# Reading a Nanobody Interface, One Substitution at a Time

The most distinctive residue of this site is an aspartate in the middle of a target helix, with further acids close by. The target is a type II toxin-antitoxin system RelE/ParE family toxin from Enterobacterales, and the binder is a nanobody. Structures and binding changes alike are a model's predictions; nothing here was measured.

Target: MKCSNHYYNSRHNEKGLFMGFTLYVHKRFDRVFKKTRLTDSVLCYAEGDVITGVFEADLGGGVIKKRLALHQGKRGGVRTVIFFRQGTNLVYYDGWVKNLSRKYAREIDEDQLDTYRDVARMFFRANSEVMSLLVRSGMVREVKCNEN

Starting binder: QVQLQESGGGLVQPGGSLRLSCAASGFTEYIGVVGWFRQAPGKEREFVAASRWSGSRTNYADSVKGRFTISTDNAKNTVYLQMNSLNSGDTAVYYCAAELFVPWPYSNPDEYNYWGQGTQVTVSS

Folding the sequences together gives this model.
């Protein structure tokens, strides 16, 4: 049964779902998508998908591959690498814009996956003091998904 | 919060060797990468070597490849720089650097937020 992911759109706790997770965006993610029109509202919507198990692939170690639509334009879209486990914050870490003119999709090789798992592990161990340090240093930014 | 302290600098003859150490404390479980940089008088700080904290990936400046080796001892929260075949161009203050939550041993000093105070290496002519 799919749990609701719309607590950010309502004050009600529908079906008992409580949205206590904090969404972070790593500076690497912002660098990769600097020239795209990928907005925080798209990231907030996709967070709900990830929490309820809607994503392209679970790559292990809390590393998730999720497709996001860029606007309503072409089917190029973007691929994102997200760090998430139930009961943890969600971090957008990396990604790429899909090039539809290429016959072979970009895949994450084993060496790159190893690096993703290393960073994910660190985020899963981080407490609030460490996360605050990362925000102040500009390593990550917090996204508030509530209305306003 | 991450504190880094270098040691092992000194005076050495050309062709000689030195081993630098850098002890880390505070938030060490979140260190992703460590590196060594150096600065000669009147010059900008330059990259020497960097490593993942785990030691699984390294990056070296071309000028030191084959002569310098970076390594880590996570049990002692220490990173080392073994410097062999030293020459006068290696004279500089050597700085240890670290960054949290990144896996790539970047050569750009702006990627590192935590720095030691430096240790002098002098290669006598």
């Amino acid at each position: 049964m799919k749990c609701s992911n719309h607590y950010y759109n309502s004050r009600h706790n529908e079906k008992g779902l409580f949205m206590g997770f904090t969404l972070y965006v790593h500076k690497r993610f912002d660098r990769v998508f600097k020239k795209t029109r990928l907005t925080d509202s798209v990231l907030c919507y996709a967070e709900g998908d990830v929490i309820t198990g809607v994503f392209e692939a679970d790559l292990g170690g809390g590393v998730i591959k999720k497709r996001l639509a860029l606007h309503q334009g072409k089917r190029g879209g973007v691929r994102t690498v997200i760090f998430f486990r139930q009961g943890t914050n969600l971090v957008y870490y990396d990604g790429w814009v899909k090039n539809l003119s290429r016959k072979y999709a970009r895949e994450i090789d084993e060496d790159q996956l190893d690096t993703y798992r290393d960073v994910a592990r660190m985020f899963f161990r981080a407490n609030s003091e460490v996360m605050s340090l990362l925000v102040r240093s500009g390593m990550v930014r917090e996204v508030k998904c509530n209305e306003n | 919060q991450v504190q880094l302290q270098e040691s092992g600098g000194g005076l050495v003859q050309p062709g000689g060797s030195l081993r630098l150490s850098c002890a880390a404390s505070g938030f060490t479980e979140y260190i992703g990468v460590v590196g060594w940089f150096r600065q000669a008088p009147g010059k900008e700080r330059e990259f020497v070597a960097a490593s993942r904290w785990s030691g699984s990936r390294t990056n070296y400046a071309d000028s030191v490849k084959g002569r310098f080796t970076i390594s880590t001892d996570n049990a002692k929260n220490t990173v080392y720089l073994q410097m062999n075949s030293l020459n006068s161009g290696d004279t500089a203050v050597y700085y240890c650097a670290a960054e949290l939550f990144v896996p790539w041993p970047y050569s750009n000093p702006d990627e590192y937020n935590y720095w030691g105070q430096g240790t002098q290496v002098t290669v006598s002519s």

Numbering runs sequentially along each chain, not by an antibody scheme. The central aspartate is the target's D114, with D111 and D118 nearby. Beside this acidic face lie a basic patch (K27, R28, R31) and a nonpolar surface (M122, F123, V130, L133, L134). In the starting model, binder R52 (CDR2) formed salt bridges with D114 and D118, R57 (CDR2) formed one with D111, and F101 (CDR3) covered the nonpolar surface. Each round is compared with the working design, the best found so far.

## Round 1: L100R

L100, in the binder's CDR3, made only light contact with the target's L133 and M139. The substitution put a long, charged side chain there.

For the binder in complex with the target, L100R was predicted to be a strongly affinity-reducing change, so the working design stayed as it was. The model gave no reliable placement for R100. A likely reason is that a positive charge is poorly suited to nonpolar surroundings.

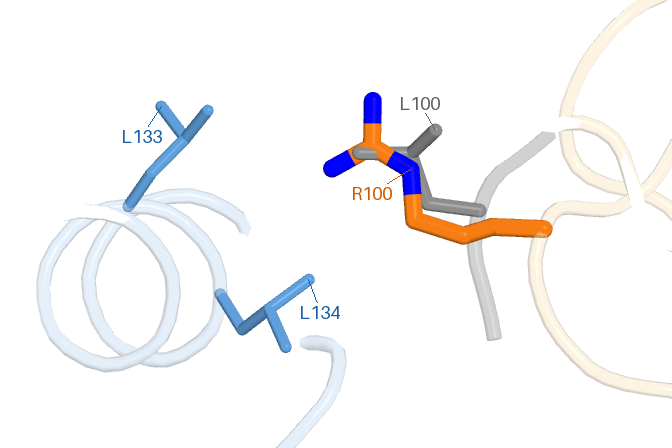
L100R in the binder, with the old side chain in gray, the new one in orange and the target's L133 and L134 in blue. The close-ups each come from a single predicted structure, whose polar contacts are dashed; the discussion ignores those that don't recur across predictions.

## Round 2: Y30F + F101W

Y30, in CDR1, hydrogen-bonded through its side chain to the backbone of R125 and lay against R125, A126 and V130. F101 was buried among M122, F123, A126, V130 and L134. One substitution removed a hydroxyl; the other enlarged an aromatic ring.

Per the model, binding after Y30F + F101W moved downward relative to the working design, which was kept. Neither new side chain was placed reliably. The lost hydroxyl and the bulkier ring are both plausible causes, and the pair cannot separate them.

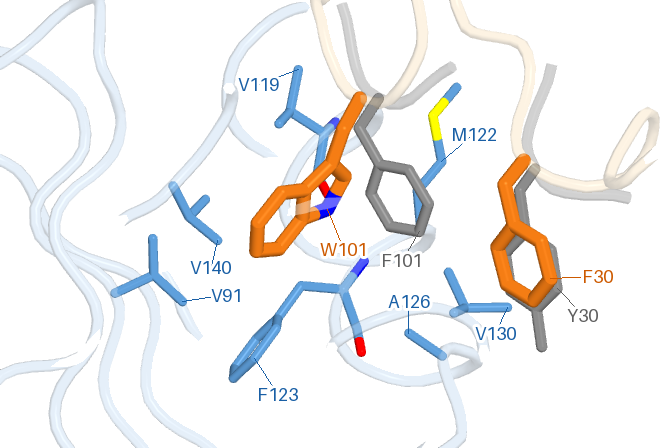
Y30F and F101W, drawn with target residues including M122, F123, A126 and V130.

## Round 3: I31G

I31, in CDR1, just grazed the target's M122. Glycine removed its side chain altogether.

Carrying I31G, the binder was predicted to form a weaker interaction with the target than the working design did, and the substitution was dropped. No dependable pose emerged. So slight a contact hardly explains the loss; glycine's extra backbone freedom may have loosened the loop.

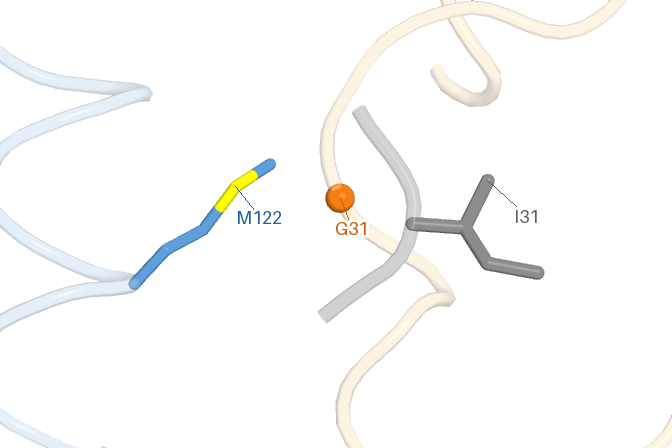
I31G laid onto the earlier design's pose, with the target's M122.

## Round 4: V102N

V102, in CDR3, rested against the target's M139. Asparagine is similar in size but polar.

This valine-to-asparagine change, V102N in the binder, was predicted to strengthen binding to the target by a wide margin, and it became part of the working design. N102 still rested against M139, so its own contact does not explain the gain. Elsewhere, R52 gained a salt bridge with D111, while W104 and Y106 both reached R28. Y30 let go of R125. The improvement may reflect this wider resettling.

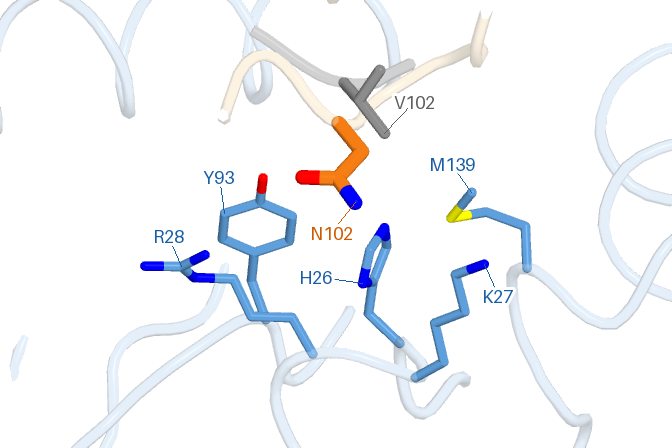
V102N, with the target's H26, K27, R28, Y93 and M139.

## Round 5: S54L

S54, in CDR2, hydrogen-bonded to the target's D118. Leucine cannot do so through its side chain.

For the binder in complex with the target, S54L was predicted to be an affinity-neutral change, and the working design was retained. L54 only skimmed D118. The lost hydrogen bond was probably worth little here.

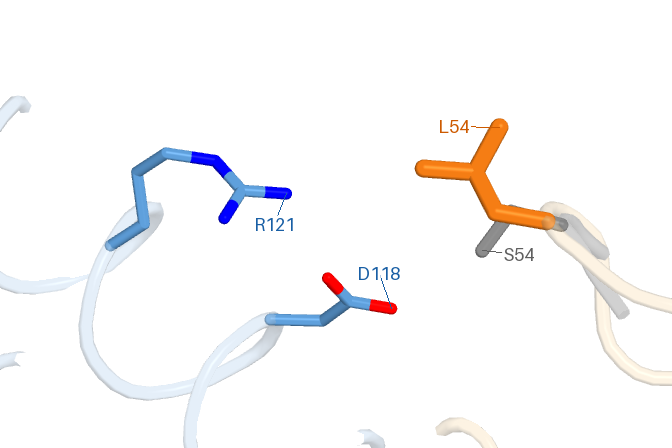
S54L, with the target's D118 and R121.

## Round 6: F27S

F27, in CDR1, sat against the target's V130 and L133. Serine is small and polar.

Per the model, binding after F27S moved downward relative to the working design, which went forward unaltered. S27 held no steady contact with the target. Losing a large nonpolar surface beside V130 and L133 is the likely cause.

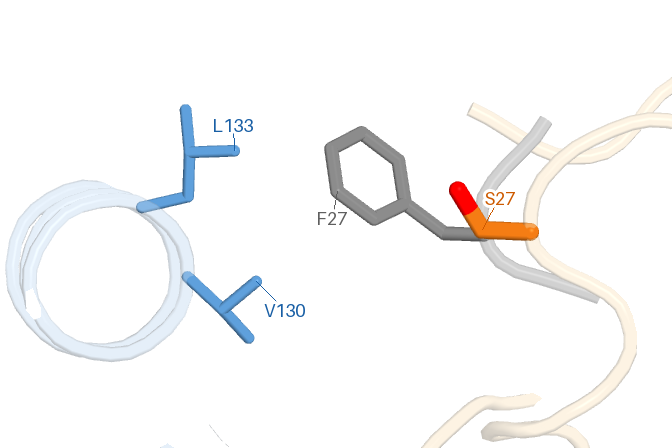
F27S, with the target's V130 and L133.

## Round 7: R57E + N102L

R57 formed a salt bridge with the target's D111, and N102 rested against M139. The first substitution reversed a charge; the second restored a nonpolar side chain.

Carrying R57E + N102L, the binder was predicted to form a weaker interaction than the working design, so neither was adopted. E57 lay near D111 and T115, L102 brushed Y93, and R52 lost its salt bridges with D111 and D114. Placing one acid near another probably hurt, though N102L may share the blame.

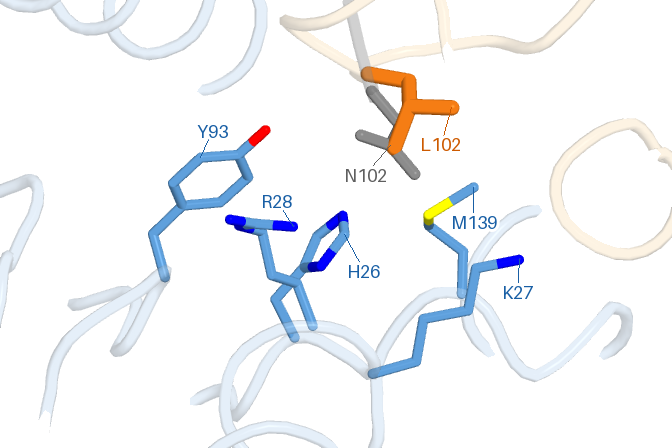
N102L, with the target's H26, K27, R28, Y93 and M139.

## Round 8: L100I + W104G

L100 made light contact with L133 and M139. W104, also in CDR3, lay against R28 and T115 and hydrogen-bonded to Y93.

This CDR3 pair, L100I + W104G in the binder, was predicted to weaken binding to the target, and the working design stood. I100 touched L134 and M139 lightly, while G104 had no lasting contact. Y30 regained R125, but R52 lost its salt bridge with D114. The missing aromatic surface is a likely cause, although L100I came with it.

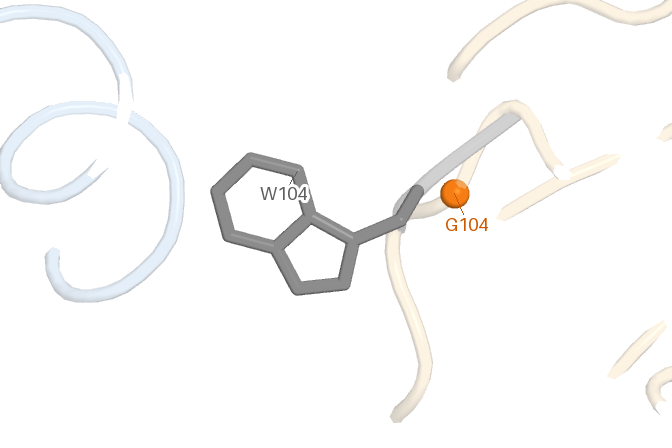
W104G, with the old binder laid onto the new pose and no target residue close enough to be drawn.

## Round 9: R52G

R52 formed salt bridges with the target's D111 and D114, and it also packed against and hydrogen-bonded to T115. Glycine offered no side chain to replace it.

For the binder in complex with the target, R52G was predicted to be an affinity-reducing change, and R52 was kept. G52 made no stable contact, and R57 also lost its salt bridge with D111. The simplest inference is that this acidic face was left without its main positive partner.

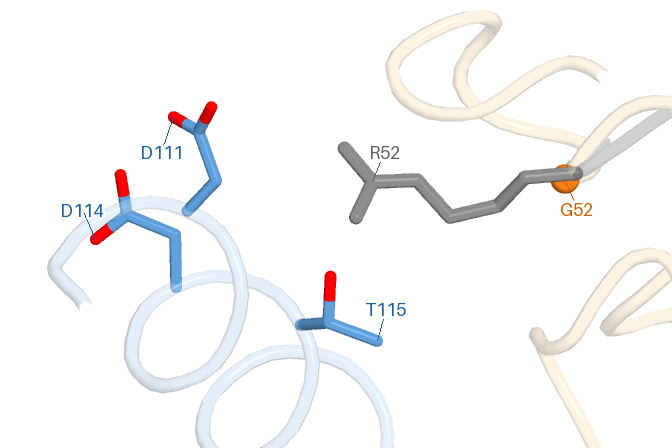
R52G, with the target's D111, D114 and T115.

## Round 10: R52K + E99T + E111H

R52 held the contacts just described. In CDR3, E99 leaned on M139 and E111 formed a salt bridge with the target's R31.

Per the model, binding after R52K + E99T + E111H moved sharply downward relative to the working design, which was left intact. None of the three was placed reliably. Lysine keeps the positive charge at 52, so the loss of acids near the basic patch may matter, but the round cannot isolate a cause.

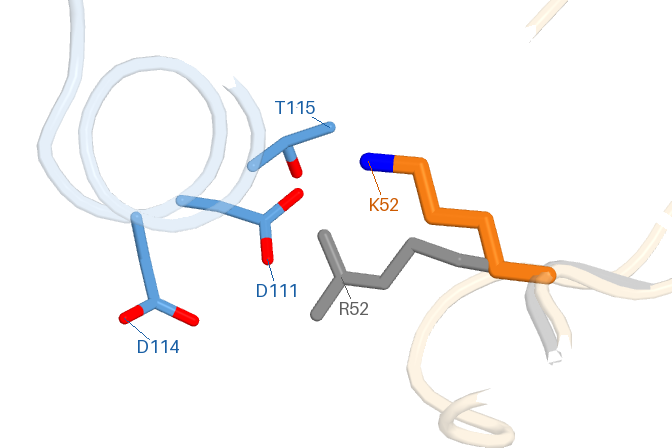
R52K laid onto the earlier design's pose, with the target's D111, D114 and T115.

## Round 11: R57T

R57 formed a salt bridge with D111. Threonine is shorter and uncharged.

Carrying R57T, the binder was predicted to form an interaction that matched that of the working design, which remained the reference. T57 had no settled contact with the target. R52 may supply enough positive charge for this face on its own.

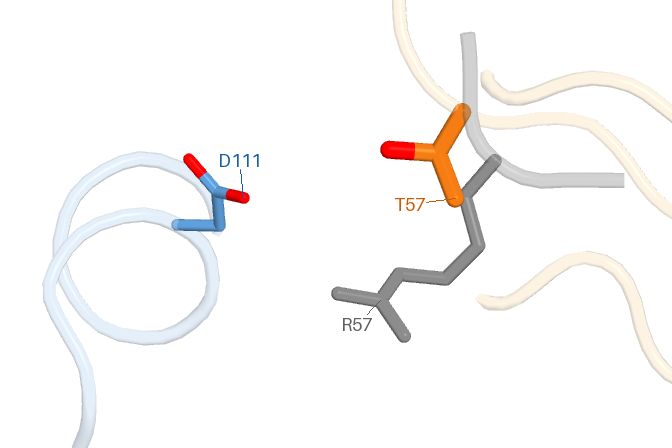
R57T, with the target's D111.

## Round 12: E99Q

E99 rested against the target's M139. Glutamine is nearly the same size but carries no charge.

This charge-removing change, E99Q in the binder, was predicted to leave binding to the target about as it was, and it was not carried forward. Q99 kept its place against M139. Y30 regained its hydrogen bond to the backbone of R125, while R52 lost its salt bridge with D114. These shifts may have offset each other.

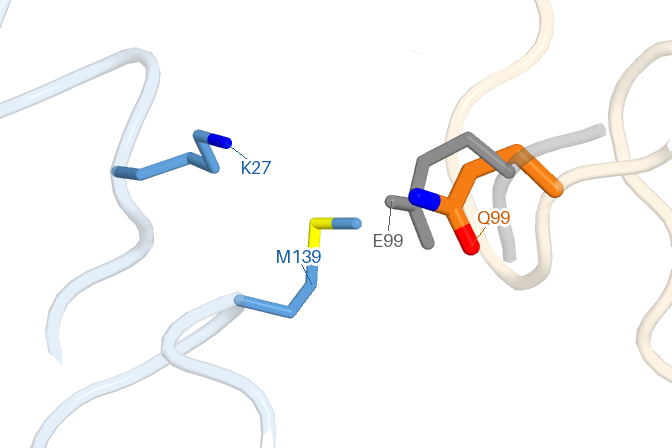
E99Q, with the target's K27 and M139.

## Round 13: S54L + P103G + N113D

S54 hydrogen-bonded to D118, P103 lay against T115 and V119, and N113 lightly met S137 and M139. The last two belong to CDR3.

For the binder in complex with the target, S54L + P103G + N113D was predicted to be an affinity-enhancing change, and all three entered the working design. L54 and G103 made only light contacts, while D113 formed a salt bridge with K27. N102 gained a hydrogen bond to Y93. S54L alone had been neutral, so the gain more likely came from the other two or from the combination.

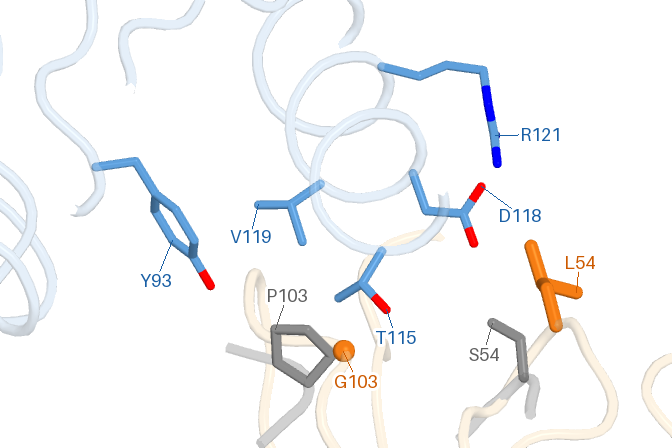
S54L and P103G, with the target's Y93, T115, D118, V119 and R121.

## Round 14: G103P + Y106L

G103 touched Y93, T115 and V119 lightly. Y106, in CDR3, packed against R28 and hydrogen-bonded to it.

Per the model, binding after G103P + Y106L moved downward relative to the working design, which was preserved. P103 pressed against T115 and V119, but L106 found no firm contact. N102 lost its hydrogen bond to Y93. Leucine cannot replace tyrosine's polar link to R28, a probable but not isolated cause.

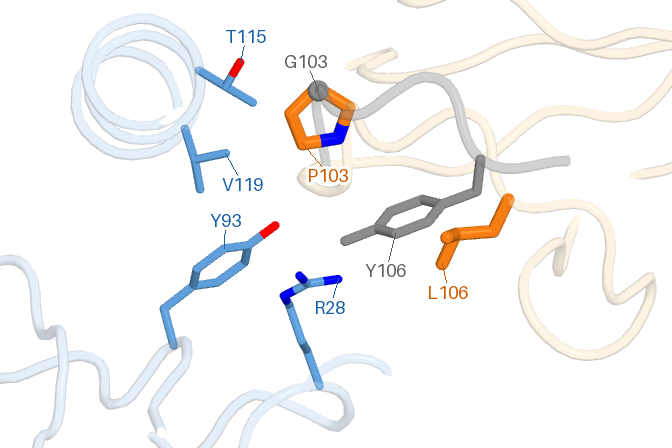
G103P and Y106L, with the target's R28, Y93, T115 and V119.

## Round 15: L54S + G103P + D113L

L54 lightly touched D118, G103 did the same to Y93, T115 and V119, and D113 formed a salt bridge with K27. Two substitutions restored earlier residues; D113L was new.

Carrying L54S + G103P + D113L, the binder was predicted to form a weaker interaction than the working design, and all three were discarded. P103 regained T115 and V119, but L113 merely met S137. Losing the charge opposite K27 may have contributed.

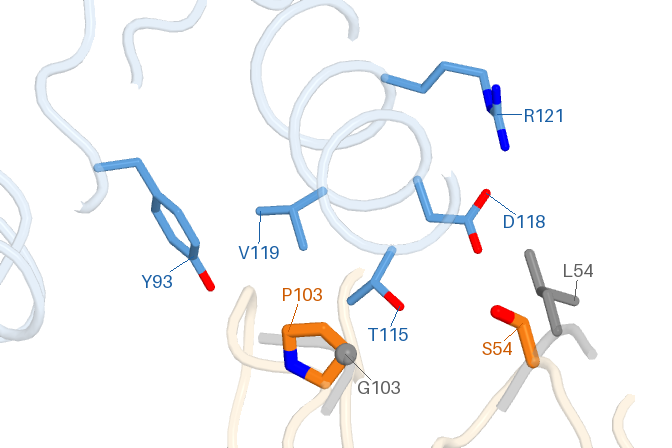
L54S and G103P, with the target's Y93, T115, D118, V119 and R121.

## Round 16: W104F + Y106E

W104 lay against D111 and Q112, while Y106 packed against and hydrogen-bonded to R28. One substitution kept an aromatic ring; the other introduced an acid.

This CDR3 pair, W104F + Y106E in the binder, was predicted to strengthen binding to the target, and it joined the working design. F104 packed among R28, Y93, T115 and Y116, and E106 formed salt bridges with R28 and R31. D113 lost its own with K27. Opposite charges at 106 offer a likely reason, with F104 possibly helping.

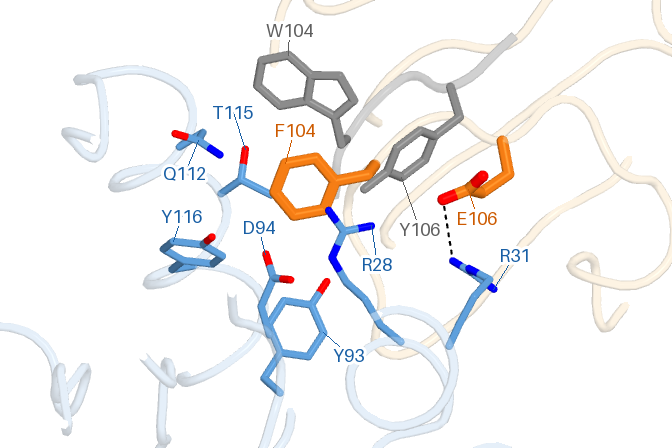
W104F and Y106E, with target residues including R28, R31, Y93, T115 and Y116.

## Round 17: N102P

N102 packed against H26 and Y93 and hydrogen-bonded to Y93. Proline is more rigid and lacks asparagine's polar group.

For the binder in complex with the target, N102P was predicted to be a severely affinity-reducing change, so N102 stayed. P102 moved to D118, V119 and M122, and R52 lost its salt bridge with D111. Proline's rigidity probably disturbed the loop.

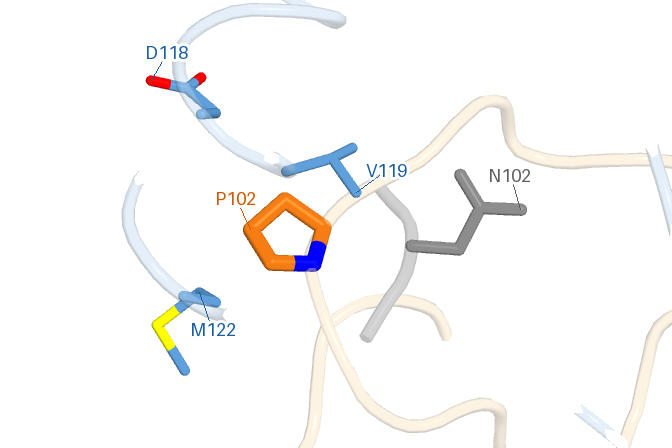
N102P, with the old binder laid onto the new pose and the target's D118, V119 and M122.

## Round 18: Y30L + F101M + F104Y

Y30 packed against M122 and V130, F101 filled the nonpolar surface and reached M139, and F104 sat among R28, Y93, T115 and Y116.

Per the model, binding after Y30L + F101M + F104Y moved far downward relative to the working design, which held its place. L30 kept only V130, and M101 lost A126, V130 and M139. Y104 kept its packing and added hydrogen bonds, so its contacts do not explain the drop. Lost aromatic surface at 30 and 101 is the likelier reason.

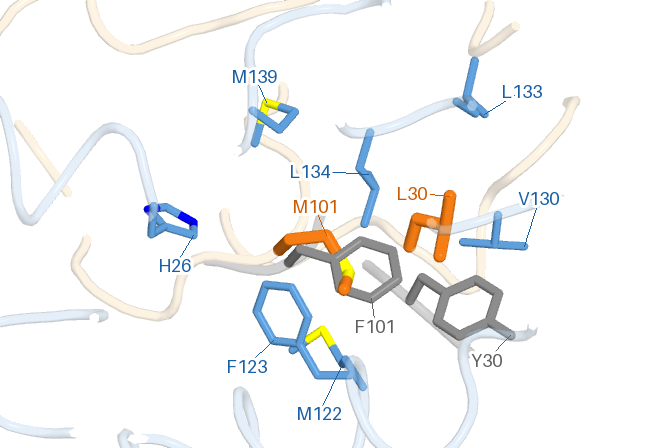
Y30L and F101M, with target residues including M122, F123, V130, L134 and M139.

## The final design

The best design overall was the one reached in round 16. It combines S54L, V102N, P103G, W104F, Y106E and N113D, and is predicted to bind far better than the start.

Final binder: QVQLQESGGGLVQPGGSLRLSCAASGFTEYIGVVGWFRQAPGKEREFVAASRWLGSRTNYADSVKGRFTISTDNAKNTVYLQMNSLNSGDTAVYYCAAELFNGFPESNPDEYDYWGQGTQVTVSS

In its model, R52 engages D111, D114, T115 and D118, while E99, E106 and E111 face the basic patch.

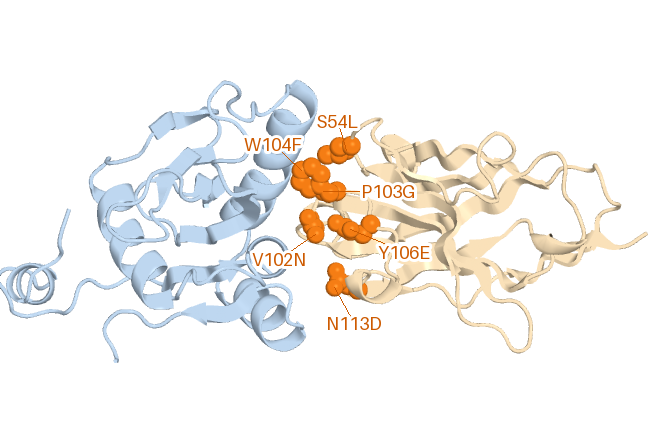
The whole final complex, with the target in pale blue, the binder in pale orange and the side chains that differ from the start as orange spheres.

## What this target wants from a binder

The predictions favor arginine at 52, facing the acidic helix: glycine there was costly, while lysine was tried only alongside other changes. Position 57 is more forgiving, since threonine was neutral, but an acid there is a doubtful choice.

For the nonpolar surface, they favor phenylalanine at 27 and 101 and tyrosine at 30, though changes at 30 and 101 were never tested singly. Position 100 should avoid arginine, and 31 should avoid glycine.

Asparagine suits 102, where proline did great harm. Glycine at 103 and an aromatic at 104 look favorable, but the evidence comes from combinations, and tyrosine at 104 remains unresolved. Glutamate at 106 fits R28 and R31. Acids at 111 and 113 are reasonable but unproven alone, while 99 tolerates glutamine and 54 accepts serine or leucine.

In short, the predictions favor positive charge toward the aspartates, negative charge toward the basic patch, and aromatic bulk between them and over the nonpolar surface.